A nanobody against a GP-PDE domain protein

The binder covers a mixed surface on a GP-PDE domain-containing protein from Paenibacillus sabuli: a patch of aromatic and aliphatic side chains beside a stretch of strand and loop rich in charges.

Target: MLQLVKARGLYLNIEVKDVMGKREQYRDLALRAAELVEAGGTTEQVIFSSFNHTTMVRLKQAYPHMKAGLLHFAGLHLAGRYARSAGADALHPLYIGVNEDMIREAHAAGIAVHAWTVNDRPELGRMLACGVDAIITDVPDVCAEVKGAGV

Starting nanobody: DVQLVESGGGLVQPGGSLRLSCAASGRTSDIVTQGWFRQAPGKAREFVVAIQLDGDTDDAVSLEGRFTISRDNAKNTVYLQINSLRPEDTAVYYCASAVYRRGGVFLVPHLKVYWGQGTLVTVSS

Predicted structure:
Amino acid sequence: MLQLVKARGLYLNIEVKDVMGKREQYRDLALRAAELVEAGGTTEQVIFSSFNHTTMVRLKQAYPHMKAGLLHFAGLHLAGRYARSAGADALHPLYIGVNEDMIREAHAAGIAVHAWTVNDRPELGRMLACGVDAIITDVPDVCAEVKGAGV
Amino acid sequence: DVQLVESGGGLVQPGGSLRLSCAASGRTSDIVTQGWFRQAPGKAREFVVAIQLDGDTDDAVSLEGRFTISRDNAKNTVYLQINSLRPEDTAVYYCASAVYRRGGVFLVPHLKVYWGQGTLVTVSS
Repeated sequence: MLQLVKARGLYLNIEVKDVMGKREQYRDLALRAAELVEAGGTTEQVIFSSFNHTTMVRLKQAYPHMKAGLLHFAGLHLAGRYARSAGADALHPLYIGVNEDMIREAHAAGIAVHAWTVNDRPELGRMLACGVDAIITDVPDVCAEVKGAGV
Repeated sequence: DVQLVESGGGLVQPGGSLRLSCAASGRTSDIVTQGWFRQAPGKAREFVVAIQLDGDTDDAVSLEGRFTISRDNAKNTVYLQINSLRPEDTAVYYCASAVYRRGGVFLVPHLKVYWGQGTLVTVSS
């Protein structure tokens, strides 16, 4: 089970799969999911994410109040500015590529950083020390233990 | 499950070129992105380059233009081309694939990275 852990409560990460070049089909799925979230009154508890950044751009255009994150392996120069230009709310990097410089650049652009998938105690500690805004983890109980006092 | 097997590592001269291969097998239809990482002795594993399988290249900005990724869809194989090799490129190179559990939209998503065993590249002076 993957969860975002945040000081103000748990976020539900809805990841939109875009595989095998079926972009049009999966574009509709993201919009359909956003429609259901809005109708269900859970918008404030949800962030959508995808490796297909065009899908997230379209989501934000159709539902400006929905949160969107950009999944990627890492290694993007000026990733925060890139995410801001796409209208996204967050970067979802693989944890290996997260460091203080990347987070500083993202935060200067007004972009949150949600690292994935962090299950190992030393890496959980490193993510917290780097100042990520959320950790996507299979072990939220271990993450909370490493985090200590919440803020 | 997805299995990844890297090949093509070895001893090369500075200034040379090398092409690494990563053959994917198993449930490869669920792979959404593939990439290359490396780990030099005594250093943390670092990102090299990645490619999205839907044809939107998020050609990762490798720190240097010497690294190029490509894919042969028919063979489920990704390639890393390394040009102008330097001694600091000496590392174990790992292939990685990010996989969603089944297609569609998930309210509680499952995202997993599968890793290969690594292939050693040694650049001798």

Numbering runs sequentially along each chain and follows no antibody scheme. At the start, the binder's CDR1, CDR2 and framework cover target F51, F73 and I96, while CDR3 reaches E15, K17 and W116. All structures and binding outcomes here are computed, not measured. Each design mutates the template, the best binder so far.

Design 1 combines T33→L in CDR1 with Y100→I, V108→Y and P109→S in CDR3. Binder T33 touches target F51 and F73, Y100 touches E15, K17 and F51, and P109 touches N13 and E15; V108 has no stable partner. The design ranks worse, and its position on the target is uncertain. Losing the broad tyrosine ring may matter, but the four changes cannot be separated.

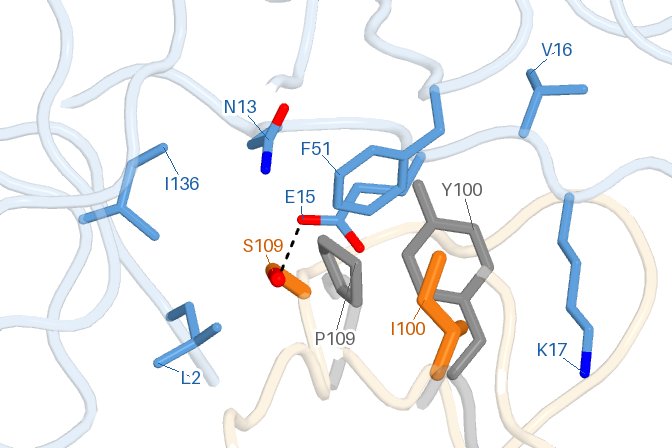
Y100→I and P109→S near target E15, K17 and F51, with old side chains gray, new ones orange and target residues blue. In every panel, a dashed line is a polar contact in that particular model; only those that persist from model to model count as bonds in the text.

Design 2 carries V32→A and R102→K. Binder V32 rests on target K17 and F51, and R102 grazes K17. Binding is predicted to improve, making this the template. A32 keeps only F51, and K102 has no lasting contact. Binder Y100 gains a hydrogen bond to the target's D18 backbone and, along with L53, meets V19. The smaller alanine may let this target loop settle closer.

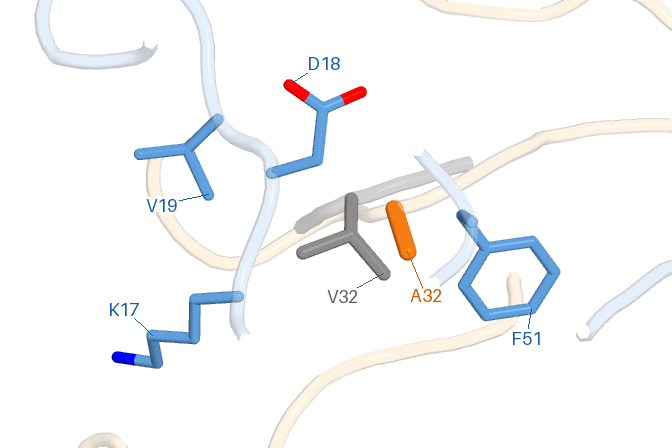
V32→A beside target K17, D18, V19 and F51.

Design 3 makes D54→G, Y100→I, P109→S and V113→D. Binder D54 forms a salt bridge with target R23, Y100 holds the K17–V19 loop and F51, P109 is free, and V113 touches W116. This is a far poorer predicted binder, with no reliable pose. Glycine cannot form the salt bridge, nor isoleucine the side-chain hydrogen bond, so either loss could contribute.

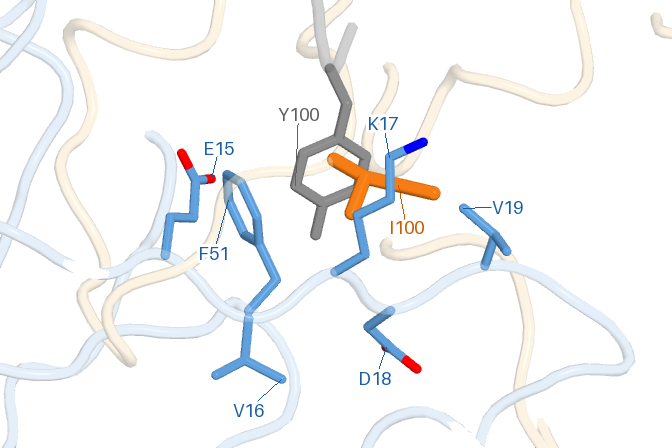
Y100→I overlaid on the template's pose, near target K17, D18, V19 and F51.

Design 4 tries G104→T and L111→R. Binder G104 brushes target K17; L111 lies against E15, F51, L71 and W116 and bonds to T117 through its backbone. The pair is predicted to impair binding greatly. Yet T104 gains a backbone bond with K17 and contact with Y26, and R111 forms a salt bridge with E15 while losing the T117 bond. Burying a charge among hydrophobic residues may cost more than the bridge repays.

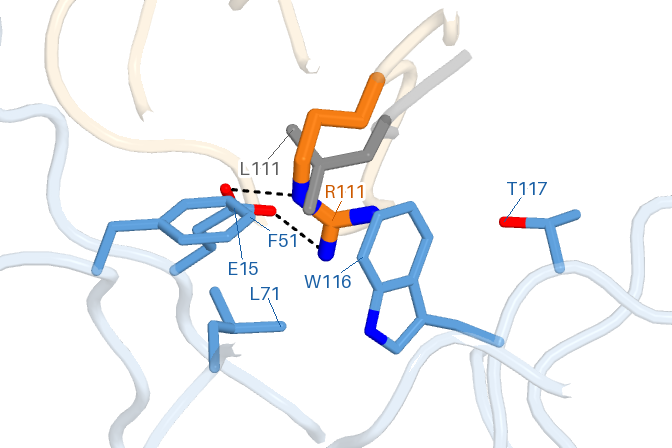
L111→R among target E15, F51, L71, W116 and T117.

Design 5 joins F106→E to Y100→I, P109→S and V113→D. Binder F106 nestles against target I14, L29 and A33; as before, Y100 holds the loop, P109 is free and V113 meets W116. It ranks far worse and cannot be placed reliably. Glutamate suits those nonpolar neighbours poorly, though the missing tyrosine is again a suspect.

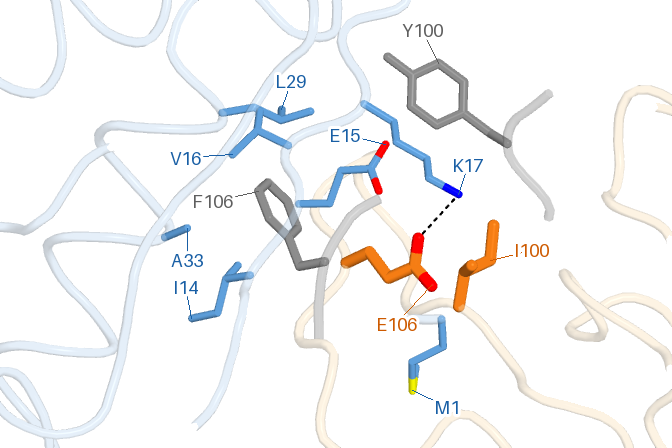
F106→E and Y100→I near target I14, K17, L29 and A33.

Design 6 pairs S29→N with L111→D. Binder S29 skims target V19, and L111 occupies the site formed by E15, F51, L71 and W116. The design is predicted to bind worse. N29 still only skims V19. D111 keeps W116 and the T117 bond, but loses F51 and L71 and sits near the like charge of E15. This site seems to disfavor either charge.

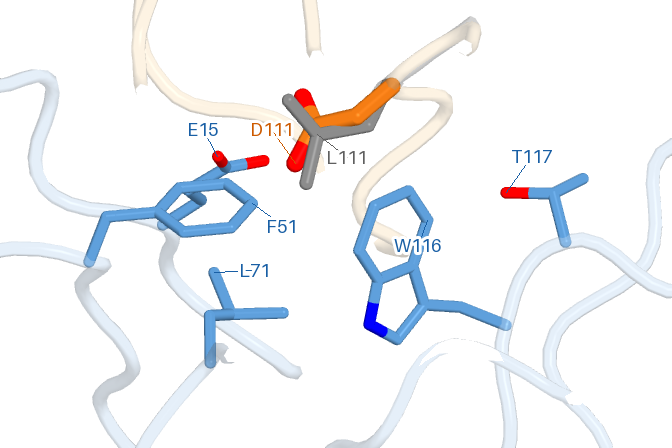
L111→D among target E15, F51, L71 and W116.

Design 7 brings L53→D, F106→P, L107→I and P109→S. Binder L53 touches target V19, F106 covers I14, L29 and A33, L107 grazes L12 and N13, and P109 is free. It is a better predicted binder and becomes the template. In a shifted pose, D53 meets target N52, P106 lacks a steady partner, and I107 takes over L29 and A33. S109 makes a backbone bond with E15, while L111 loses its T117 bond. Serine has the backbone NH that proline lacks, which may help it pair with the strand, although no single mutation can take credit.

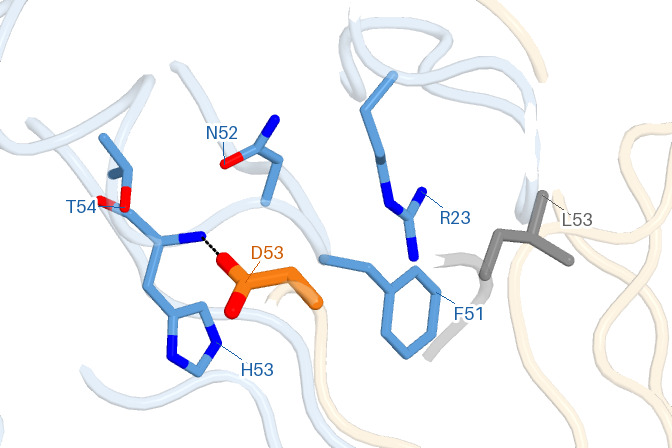
L53→D near target R23, F51 and N52, with the old binder overlaid on the new pose.

Design 8 introduces G35→R, I51→W, Q52→L and S97→L. Binder G35 and S97 lightly touch target F73, I51 grazes M20, and Q52 grazes L76. Predicted binding is much worse, and no clear pose emerges. The added bulk may crowd F73 or disturb the nanobody's own fold.

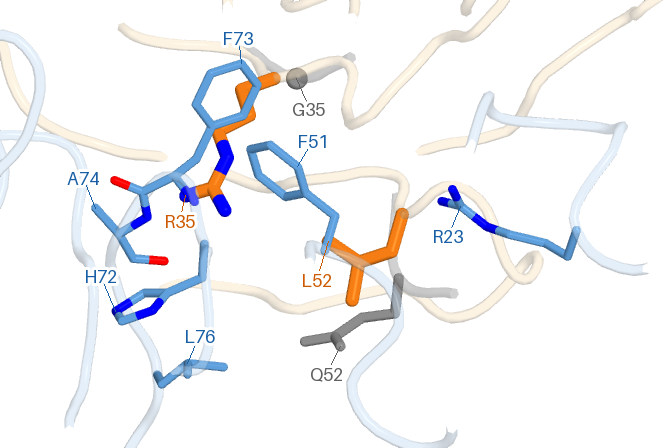
Q52→L and G35→R overlaid on the template's pose, near target F73 and L76.

Design 9 makes T33→P, Q34→L, Y100→E and S109→T. Binder T33 contacts target F51 and F73, Q34 contacts M20, Y100 holds K17, D18 and V19, and S109 bonds to E15. The result ranks far worse, without a dependable pose. Glutamate would bring negative charge near target D18, and proline could distort CDR1.

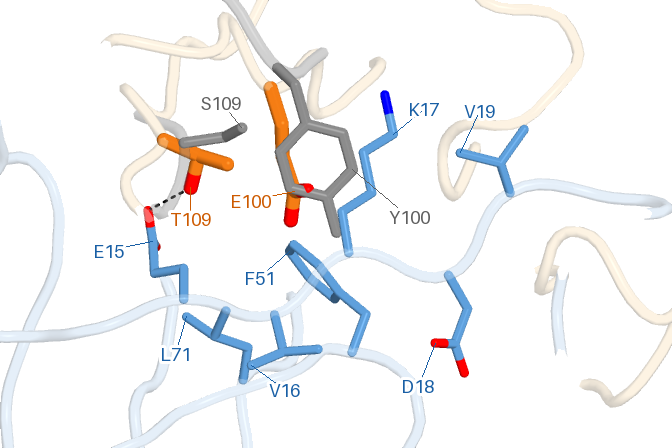
Y100→E and S109→T near target E15, K17, D18 and V19.

Design 10 has S97→R, R101→I and H110→Y. Binder S97 brushes target F73, R101 forms a salt bridge with D138, and H110 lies on M1 and L2, bonding to their backbone. These mutations are predicted to impair binding severely, and the pose is unresolved. Losing the salt bridge is one plausible cause; crowding by the larger residues is another.

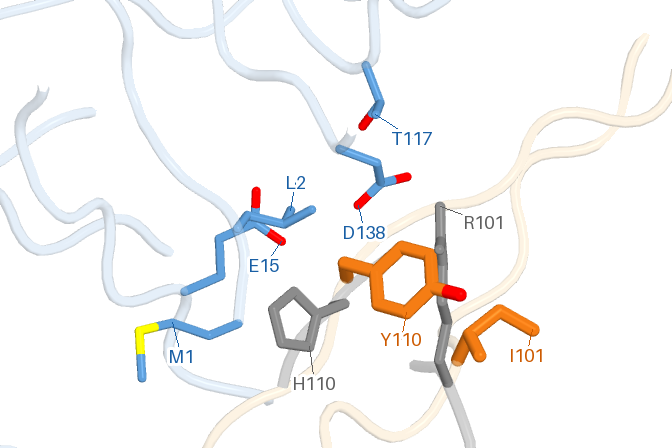
H110→Y and R101→I near target M1, L2 and D138.

Design 11 combines A96→Y, L111→S and V113→I. Binder A96 just reaches target F73, L111 covers F51, L71 and W116, and V113 touches W116. It is a much poorer predicted binder, with no convincing placement. Serine probably underfills the hydrophobic site, and tyrosine may not fit beside F73.

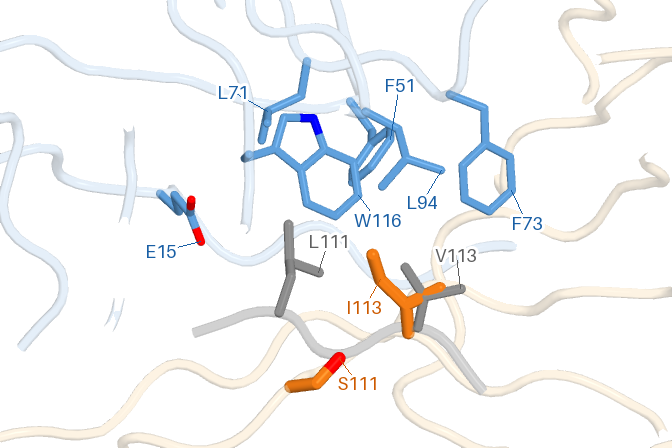
L111→S and V113→I overlaid on the template's pose, near target F51, L71 and W116.

Design 12 tests K112→R and V113→D. Binder K112 has no steady partner, while V113 leans on target W116. The design is predicted to bind far worse, and its pose is unreliable. Aspartate gives up a nonpolar contact, but which mutation matters is unclear.

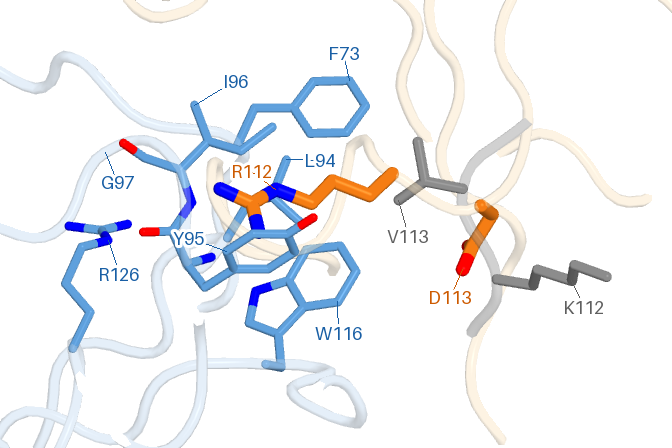
K112→R and V113→D overlaid on the template's pose, near target L94, Y95 and W116.

Design 13 carries A32→M and D58→T. Binder A32 touches target F51, and D58 touches L76. It ranks worse. T58 keeps L76, and M32 reaches K17 as well as F51, as valine did. The pose shifts, and binder Y100 and I31 lose their bonds to the target's D18 and M20 backbone. This fits the idea that bulk at 32 displaces the loop.

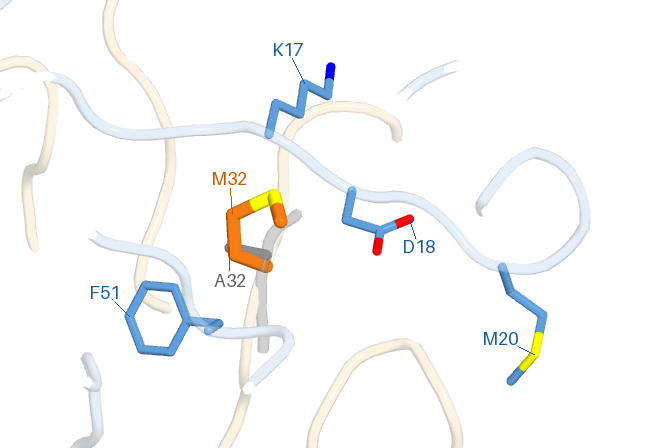
A32→M beside target K17, D18, M20 and F51.

Design 14 makes T33→I, L111→I and V113→D. Binder T33 sits on target F51 and F73, L111 on F51, L71 and W116, and V113 on W116. The combination is predicted to improve binding and becomes the template. The pose shifts: I33 keeps both phenylalanines, I111 contacts E15, F51 and W116 and makes backbone bonds to E15 and T117, and D113 moves to L94. Binder A98 now meets W116, R45 meets I96, and D53 bonds to the M20 backbone. The isoleucines plausibly suit these aromatic surfaces, and aspartate at 113 is tolerated in this setting despite its earlier showings.

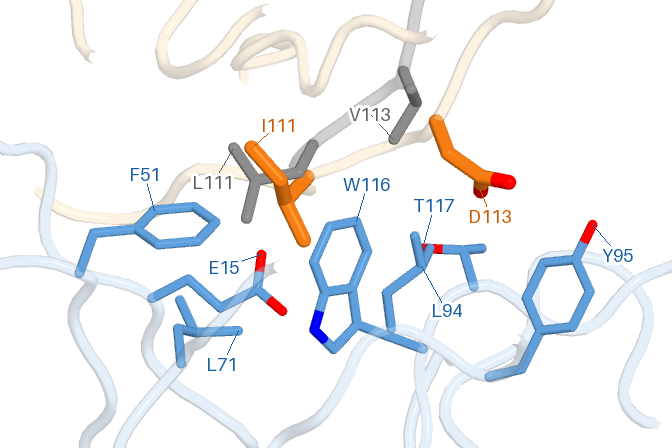
L111→I and V113→D near target E15, F51, L94, W116 and T117.

Design 15 pairs D58→T with K112→R. Binder D58 grazes target A74, and K112 lies against T117. It ranks far worse, with no trustworthy pose. The contacts do not explain so large a drop, though both mutations also appeared in earlier poorer designs.

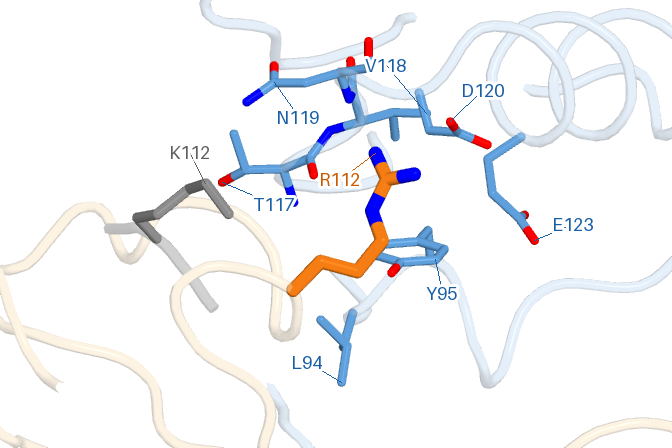
K112→R overlaid on the template's pose, near target T117 and N119.

The best overall is design 14, which accumulates the mutations of designs 2, 7 and 14. It is predicted to bind far better than the start, with moderate confidence in its modelled interface.

Final nanobody: DVQLVESGGGLVQPGGSLRLSCAASGRTSDIAIQGWFRQAPGKAREFVVAIQDDGDTDDAVSLEGRFTISRDNAKNTVYLQINSLRPEDTAVYYCASAVYRKGGVPIVSHIKDYWGQGTLVTVSS

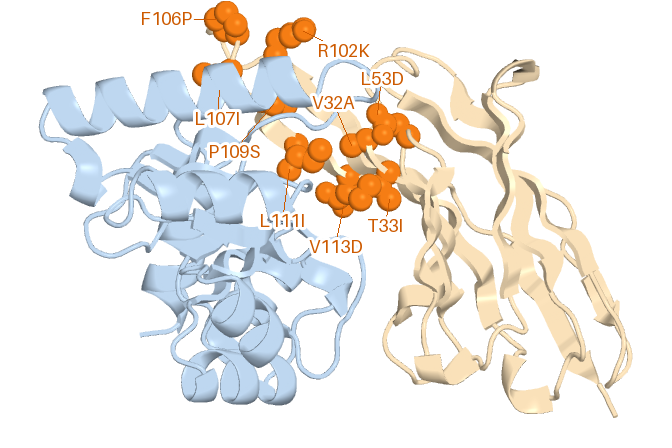
The final complex, target pale blue and binder pale orange, with side chains that differ from the start as orange spheres.

The predictions favor nonpolar cover for target F51, F73 and W116: isoleucine at binder 33 and 111, with small alanines at 32, 96 and 98. Framework F37 and W115 extend that cover to target I96, and binder I107 serves V16, L29 and A30. Around this core they favor tyrosine at 100 for the K17–V19 loop, backbone pairing of binder 109 and 111 with target E15, and salt bridges from binder D54 to R23 and R101 to D138.

They disfavor designs that replace Y100, put a charged or small polar residue at 111, enlarge 32, add bulk at 35, 96 or 97, or place arginine at 112. Because every mutation came with others, these are patterns across designs, and none is an isolated effect.